Design review of a minibinder against a cytoplasmic protein

Target, a cytoplasmic protein or one domain of it: MHVISRAPFDAATNQFPNQAVALADLYRVIKREMYATPEDMKKRFPSLDRMKYREKWWVIDIGGGHLRVMFFADFERGKIFIKHITSHAEYDRLTEYYRRNKE

Starting binder, 74 residues: QLSPEEEEDLLDLFFIFAEIYFSPAPAAGAARLSTPTLARRFRGFANNGMGSELAPISDEEFLRIVERLRRALQ

The site centred on target strands bearing His2, Ile4, Phe72, Lys79, Phe81 and Lys83, with Ser5, Lys56, Trp57 and Glu103 in loops. The starting binder met this mix of hydrophobic and polar groups with its first and third helices. All structures and binding outcomes here were computed, and none was measured. Each step applied one or more mutations to the running best binder and was compared with it.

Step 1. G49A, in the third helix, was predicted to boost binding and became the running best. Like the glycine, Ala49 hydrogen-bonded through its backbone to the target's Ser5, but it also packed against the target's Phe81. The added methyl probably filled a small gap, and alanine generally suits a helix better. Some neighbouring contacts loosened, including that of the binder's Met50 with the target's Ile4.

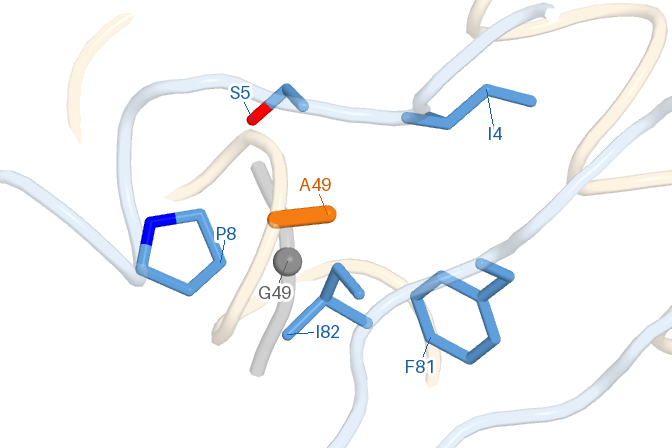
G49A beside the target's Ile4, Ser5 and Phe81, with the old side chain gray, the new one orange and target residues blue. In every panel, a dashed line is a polar contact in that particular model; the text goes by what most predictions agree on, which may be fewer bonds.

Step 2. F45Y ranked far worse and was dropped. Phe45, in the third helix, had rested on the target's Phe81, whereas the tyrosine variant could not be placed reliably. The only addition was a hydroxyl, which may have found neither room nor a partner in this hydrophobic patch.

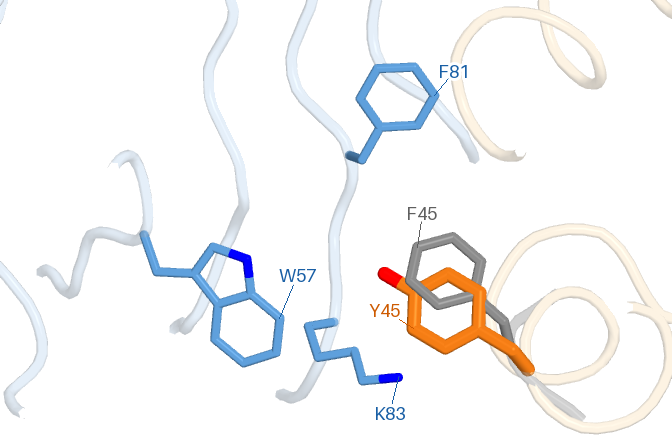
F45Y with the target's Trp57, Phe81 and Lys83.

Step 3. I16M, in the first helix, was predicted to diminish binding sharply and was discarded. Ile16 had packed against the target's Phe72 and Phe81; methionine gave no dependable complex. A long, flexible chain perhaps fitted these rings less well than a compact, branched one.

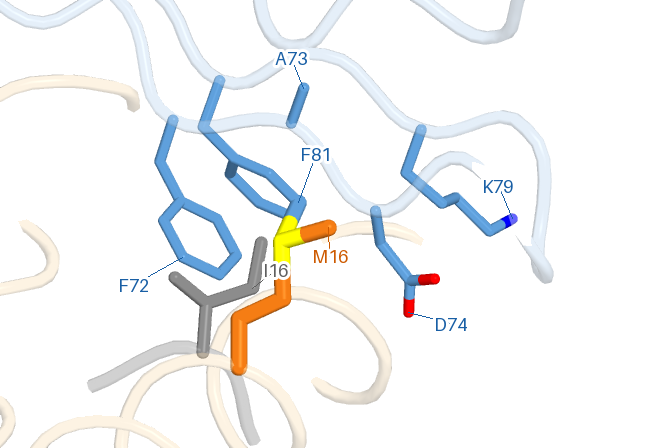
I16M with the target's Phe72 and Phe81.

Step 4. Y21P and S52P together ranked far worse, and the running best stood. Tyr21 had only grazed the target's Lys102 and Glu103, and Ser52 had no lasting contact, so lost contacts hardly explained why the binding mode became uncertain. Proline can disrupt a helix, but the pair did not show whether either one had done so.

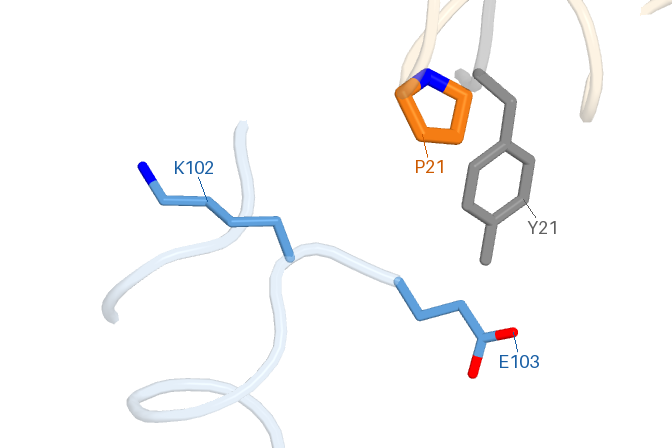
Y21P, laid onto the earlier design's pose, near the target's Lys102 and Glu103.

Step 5. The I16L variant was predicted to bind much more weakly and was set aside. No trustworthy arrangement replaced the packing of Ile16 on the target's Phe72 and Phe81. Leucine is the same size as isoleucine but branches further from the backbone, suggesting that shape mattered here.

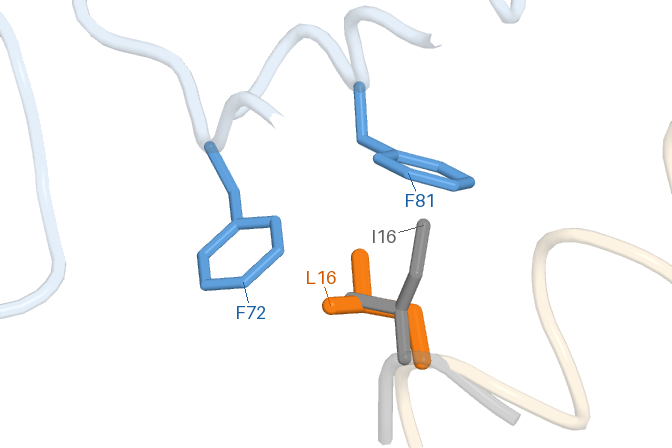
I16L with the target's Phe72 and Phe81.

Step 6. L13A, F15R, A49S and S52P jointly ranked better and were all carried forward. Ala13 kept the leucine's contact with the target's Phe81 but gave up Ile4, which the binder's Met50 touched again. Ser49 retained the alanine's contacts and used its hydroxyl to bond to the target backbone at Ile4 and Ser5. Pro52 newly packed on the target's Ala7, while Arg15 made no steady contact where phenylalanine had brushed the target's Arg77. No single mutation could be credited, though tolerance of Pro52 made Y21P the likelier problem in step 4.

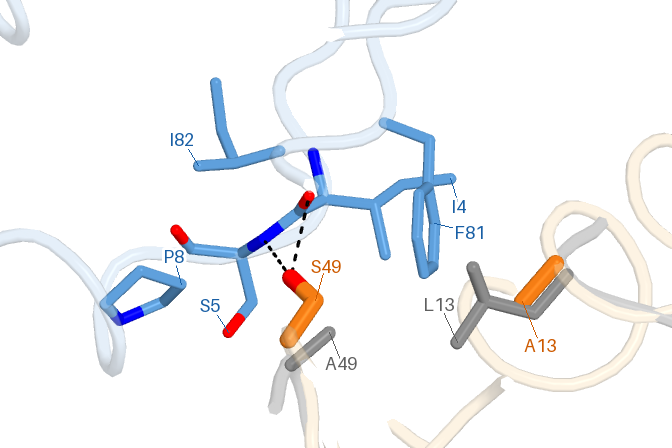
A49S and L13A with the target's Ile4, Ser5 and Phe81.

Step 7. S49D was predicted to diminish binding severely and was not kept. Ser49 had lain against the target's Phe81 and the backbone of Ile4 and Ser5; the aspartate variant had no credible docking. A larger, charged group was probably costly to bury there.

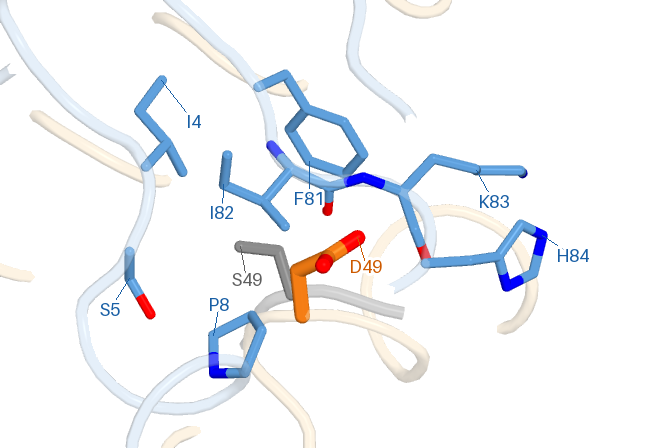
S49D, laid onto the earlier design's pose, with the target's Ile4, Ser5 and Phe81.

Step 8. D9G ranked far worse and was rejected. Asp9, in the first helix, had hydrogen-bonded to the target's His2 and packed on Ile4. Glycine offers no side chain for either role and tends to loosen helices, and either effect could explain the lack of a reliable complex.

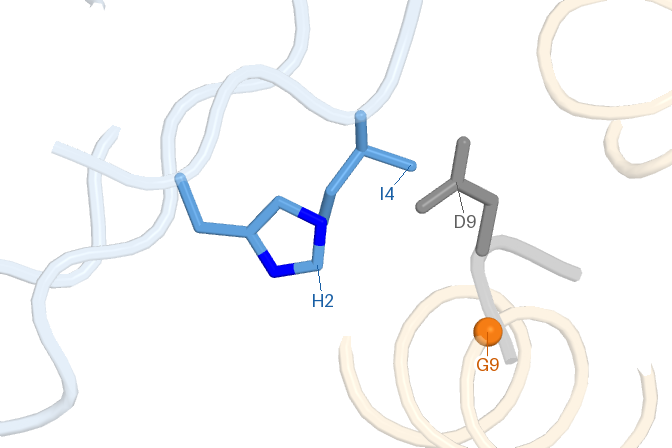
D9G with the target's His2 and Ile4.

Step 9. With E19I and L73I, the binder was predicted to bind more tightly, and it became the running best. Glu19 had made a backbone hydrogen bond to the target's Lys56 but sat near the like charge of the target's Asp74. Ile19 only skimmed the target's Lys56 and Phe72, and position 73, in the fourth helix, had no steady contact before or after. Relief of repulsion was a plausible cause, though not an isolated one. Elsewhere, the binder's Asn48 gained a hydrogen bond to the target's His84, and Ser49 lost its side-chain bonds to the target's Ile4 and Ser5.

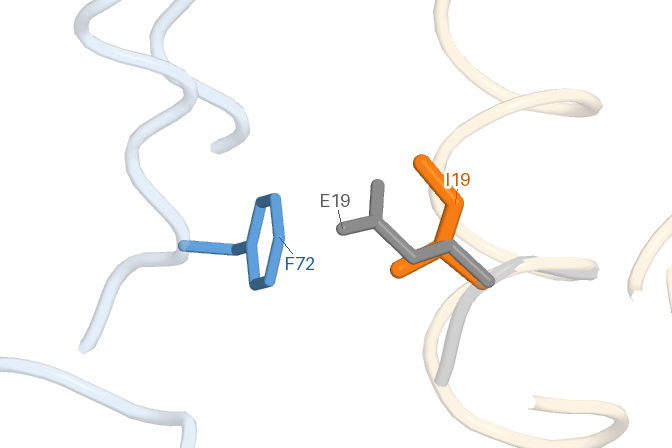
E19I beside the target's Phe72.

Step 10. The combination of D12N, I20V, F45L and S49T ranked far worse and was abandoned, with no convincing complex. Asn12 removed the charge behind a salt bridge to the target's Lys79. Val20 and Leu45 shrank side chains that had covered the target's Trp57, along with Phe72 and Phe81 respectively, and Thr49 added a methyl beside Phe81. Any of these could have contributed.

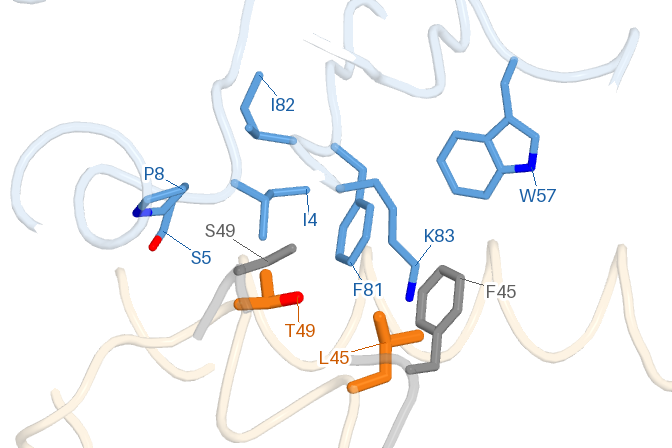
S49T and F45L, laid onto the earlier design's pose, with the target's Ser5, Trp57 and Phe81.

Step 11. N48L was predicted to boost binding greatly and became the running best. Asn48, in the third helix, had hydrogen-bonded to the target's His84; leucine instead packed on the target's Phe81 and Lys83. The binder's Ser49 also regained its bonds to the target backbone at Ile4 and Ser5. Covering an aromatic ring and, presumably, the hydrocarbon stem of a lysine seemed worth more than the polar contact.

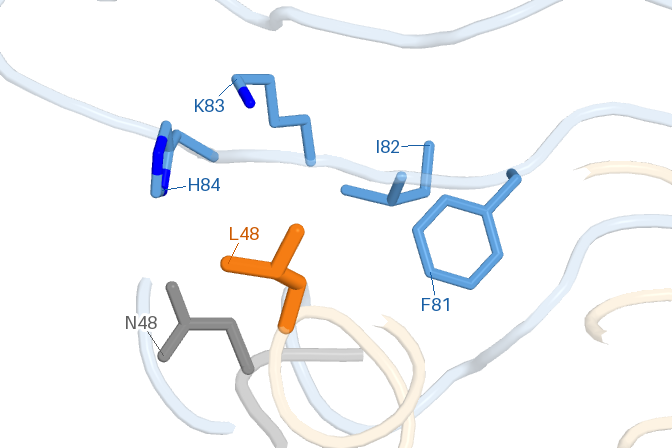
N48L with the target's Phe81, Lys83 and His84.

Step 12. A variant carrying E8D, D9E, D12S and M50R was predicted to bind far more weakly and was dropped. Glu8 had made no steady contact, but Asp9 and Asp12 had bonded to the target's His2, Asp12 had paired with the target's Lys79, and both aspartates and Met50 had packed on the target's Ile4. Changing length and charge across this cluster left the placement uncertain, with no one mutation identifiable as the cause.

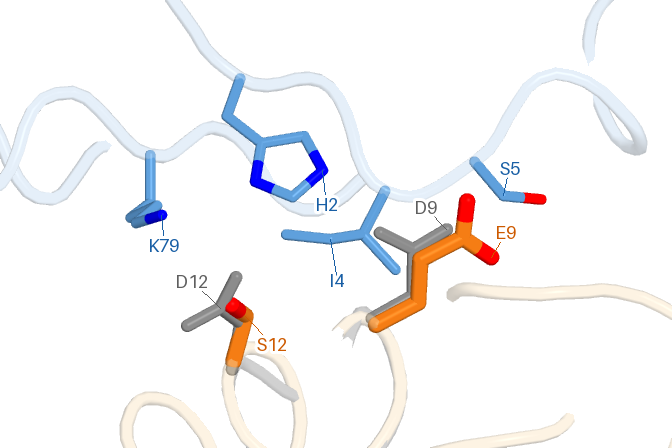
D12S and D9E, laid onto the earlier design's pose, with the target's His2, Ile4 and Lys79.

Step 13. I16F ranked far worse and was not adopted. Phe16 kept the isoleucine's contacts with the target's Phe72 and Phe81 and reached Asp74 and Lys79 as well. However, the binder's Asp12 lost its hydrogen bond to the target's His2, and its Arg15 approached the like-charged target Arg77. The ring probably crowded its neighbours, so broader contact did not mean a better fit.

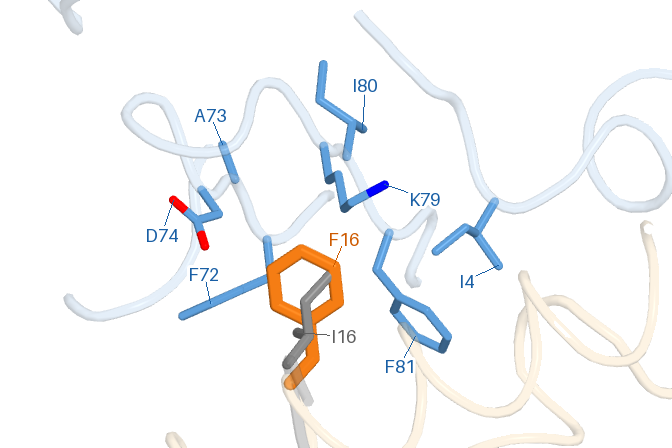
I16F with the target's Phe72, Asp74, Lys79 and Phe81.

Step 14. E53F was predicted to diminish binding markedly and was discarded. Glu53, in the third helix, had hydrogen-bonded to the target's Ser5, which phenylalanine merely brushed. The binder's Leu48 also left the target's Phe81 and Lys83, and Ser49 lost its bond to the backbone of the target's Ser5. The glutamate may have held this helix in position.

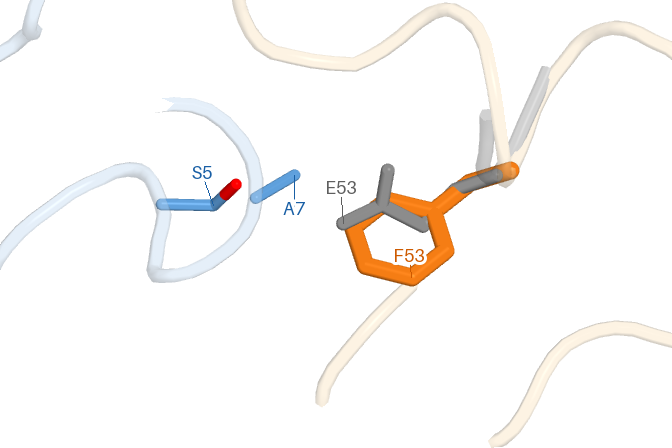
E53F with the target's Ser5 and Ala7.

Step 15. I19F with S49I ranked far worse, leaving the running best unchanged. Ile19 had only lightly touched the target, whereas Ser49 had bonded to its backbone and packed on its Phe81. No reliable complex emerged. A bulky residue without a hydroxyl at 49 was the more obvious suspect, but Phe19 could not be excluded.

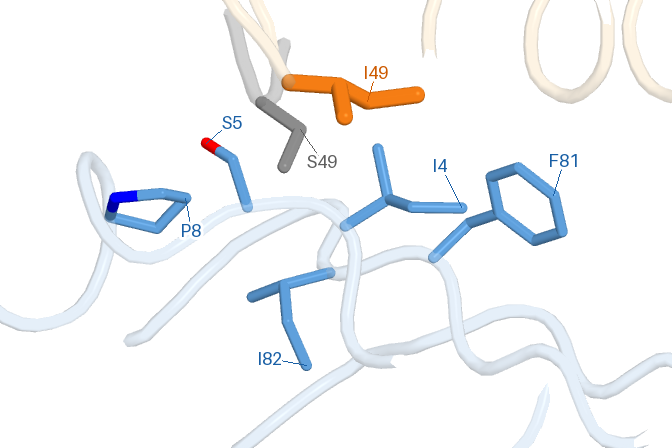
S49I with the target's Ile4, Ser5 and Phe81.

Step 16. A13L, restoring the starting residue, was predicted to weaken binding greatly and was not retained. Leu13 reached the target's Ile4 as well as the Phe81 that alanine had touched. Meanwhile the binder's Ile20, Tyr21 and Phe45 lost contacts with the target's Lys56, Glu103 and Trp57, respectively. In this background, the larger side chain apparently propped the first helix out of position.

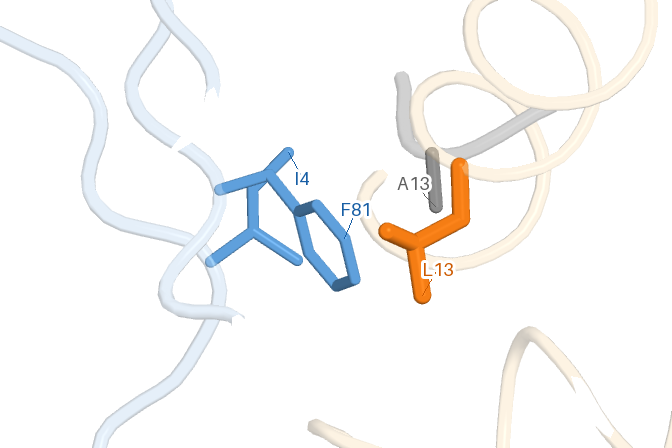
A13L with the target's Ile4 and Phe81.

Step 17. I20L and L48I together ranked worse and were left out. Leu20 kept the isoleucine's contacts with the target's Lys56, Trp57 and Phe72 and added packing on Lys56, while Ile48 still touched the target's Phe81 and Lys83. The binder's Tyr21 lost its hydrogen bond to the target's Glu103, but otherwise the contacts did little to explain the decline.

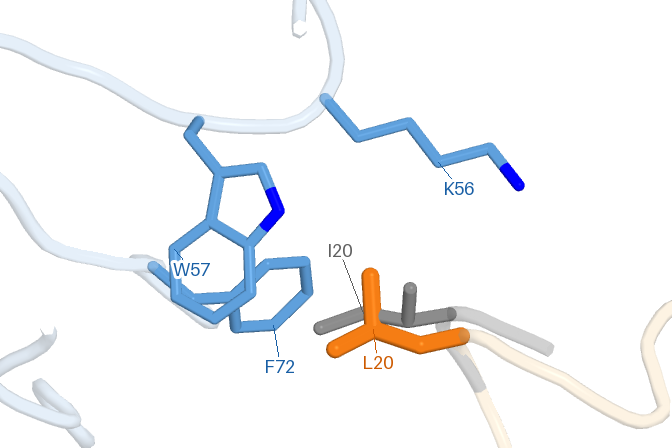
I20L with the target's Lys56, Trp57 and Phe72.

Step 18. The binder with P52V and E53F was predicted to bind much more weakly and was rejected. Pro52 had packed on the target's Ala7 and Glu53 had bonded to its Ser5; neither replacement made steady contact. The binder's Leu48 shifted from the target's Phe81 and Lys83 to Pro8. This resembled step 14, so E53F alone could have accounted for the loss.

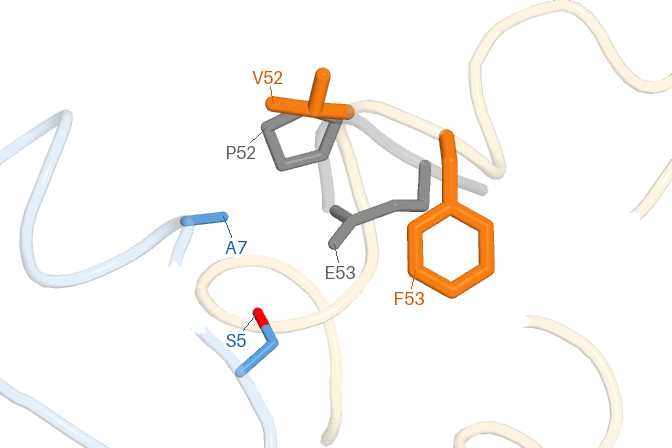
E53F and P52V with the target's Ser5 and Ala7.

Step 19. I16V ranked worse and was not kept. Val16 touched the target's Phe72 and Phe81 just as isoleucine had. It shares isoleucine's branching near the backbone but is a carbon smaller, which may explain why it cost less than methionine, leucine or phenylalanine yet still fell short.

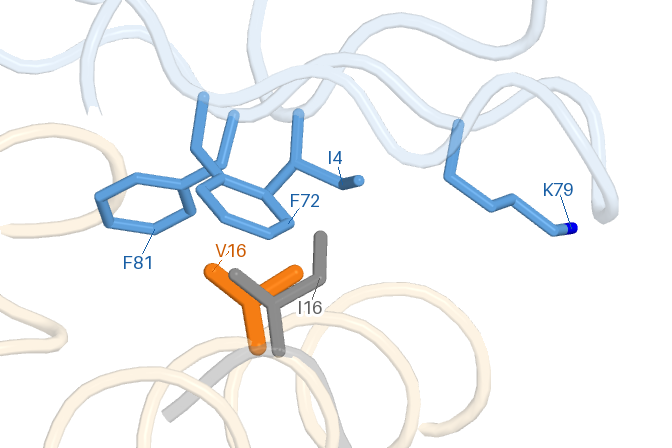
I16V with the target's Phe72 and Phe81.

The overall best was the design from step 11, which ranked far better than the start and had a confidently predicted interface. It differed from the start by L13A, F15R, E19I, N48L, G49S, S52P and L73I.

Final binder: QLSPEEEEDLLDAFRIFAIIYFSPAPAAGAARLSTPTLARRFRGFANLSMGPELAPISDEEFLRIVERLRRAIQ

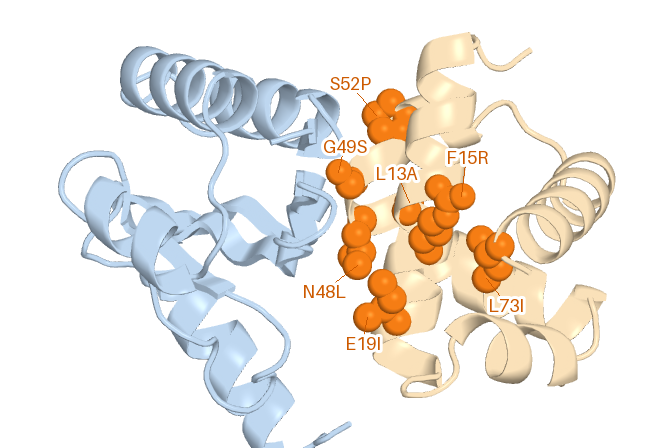
The final complex, with the target pale blue, the binder pale orange and side chains that differ from the start as orange spheres.

The predictions favored a closely fitted hydrophobic cover over the target's Phe81, Phe72 and Trp57. On the binder, that meant isoleucine at 16, phenylalanine at 45, leucine at 48 and a small alanine at 13, with Ile20 reaching Trp57 and Phe72. Position 49 suited a small residue, with serine able to bond to the target backbone at Ile4 and Ser5. Around this core, the best design held Asp9 and Asp12 against the target's His2, Asp12 against Lys79, and Glu53 against Ser5, while Met50 and Pro52 covered the target's Ile4 and Ala7.

The predictions disfavored extra bulk at 13, every replacement tried at 16, a hydroxyl on the ring at 45, aspartate at 49, and trading Asp9 for glycine or Glu53 for phenylalanine. More tentatively, they argued against large residues at 49 and against an acid at 19, near the target's Asp74.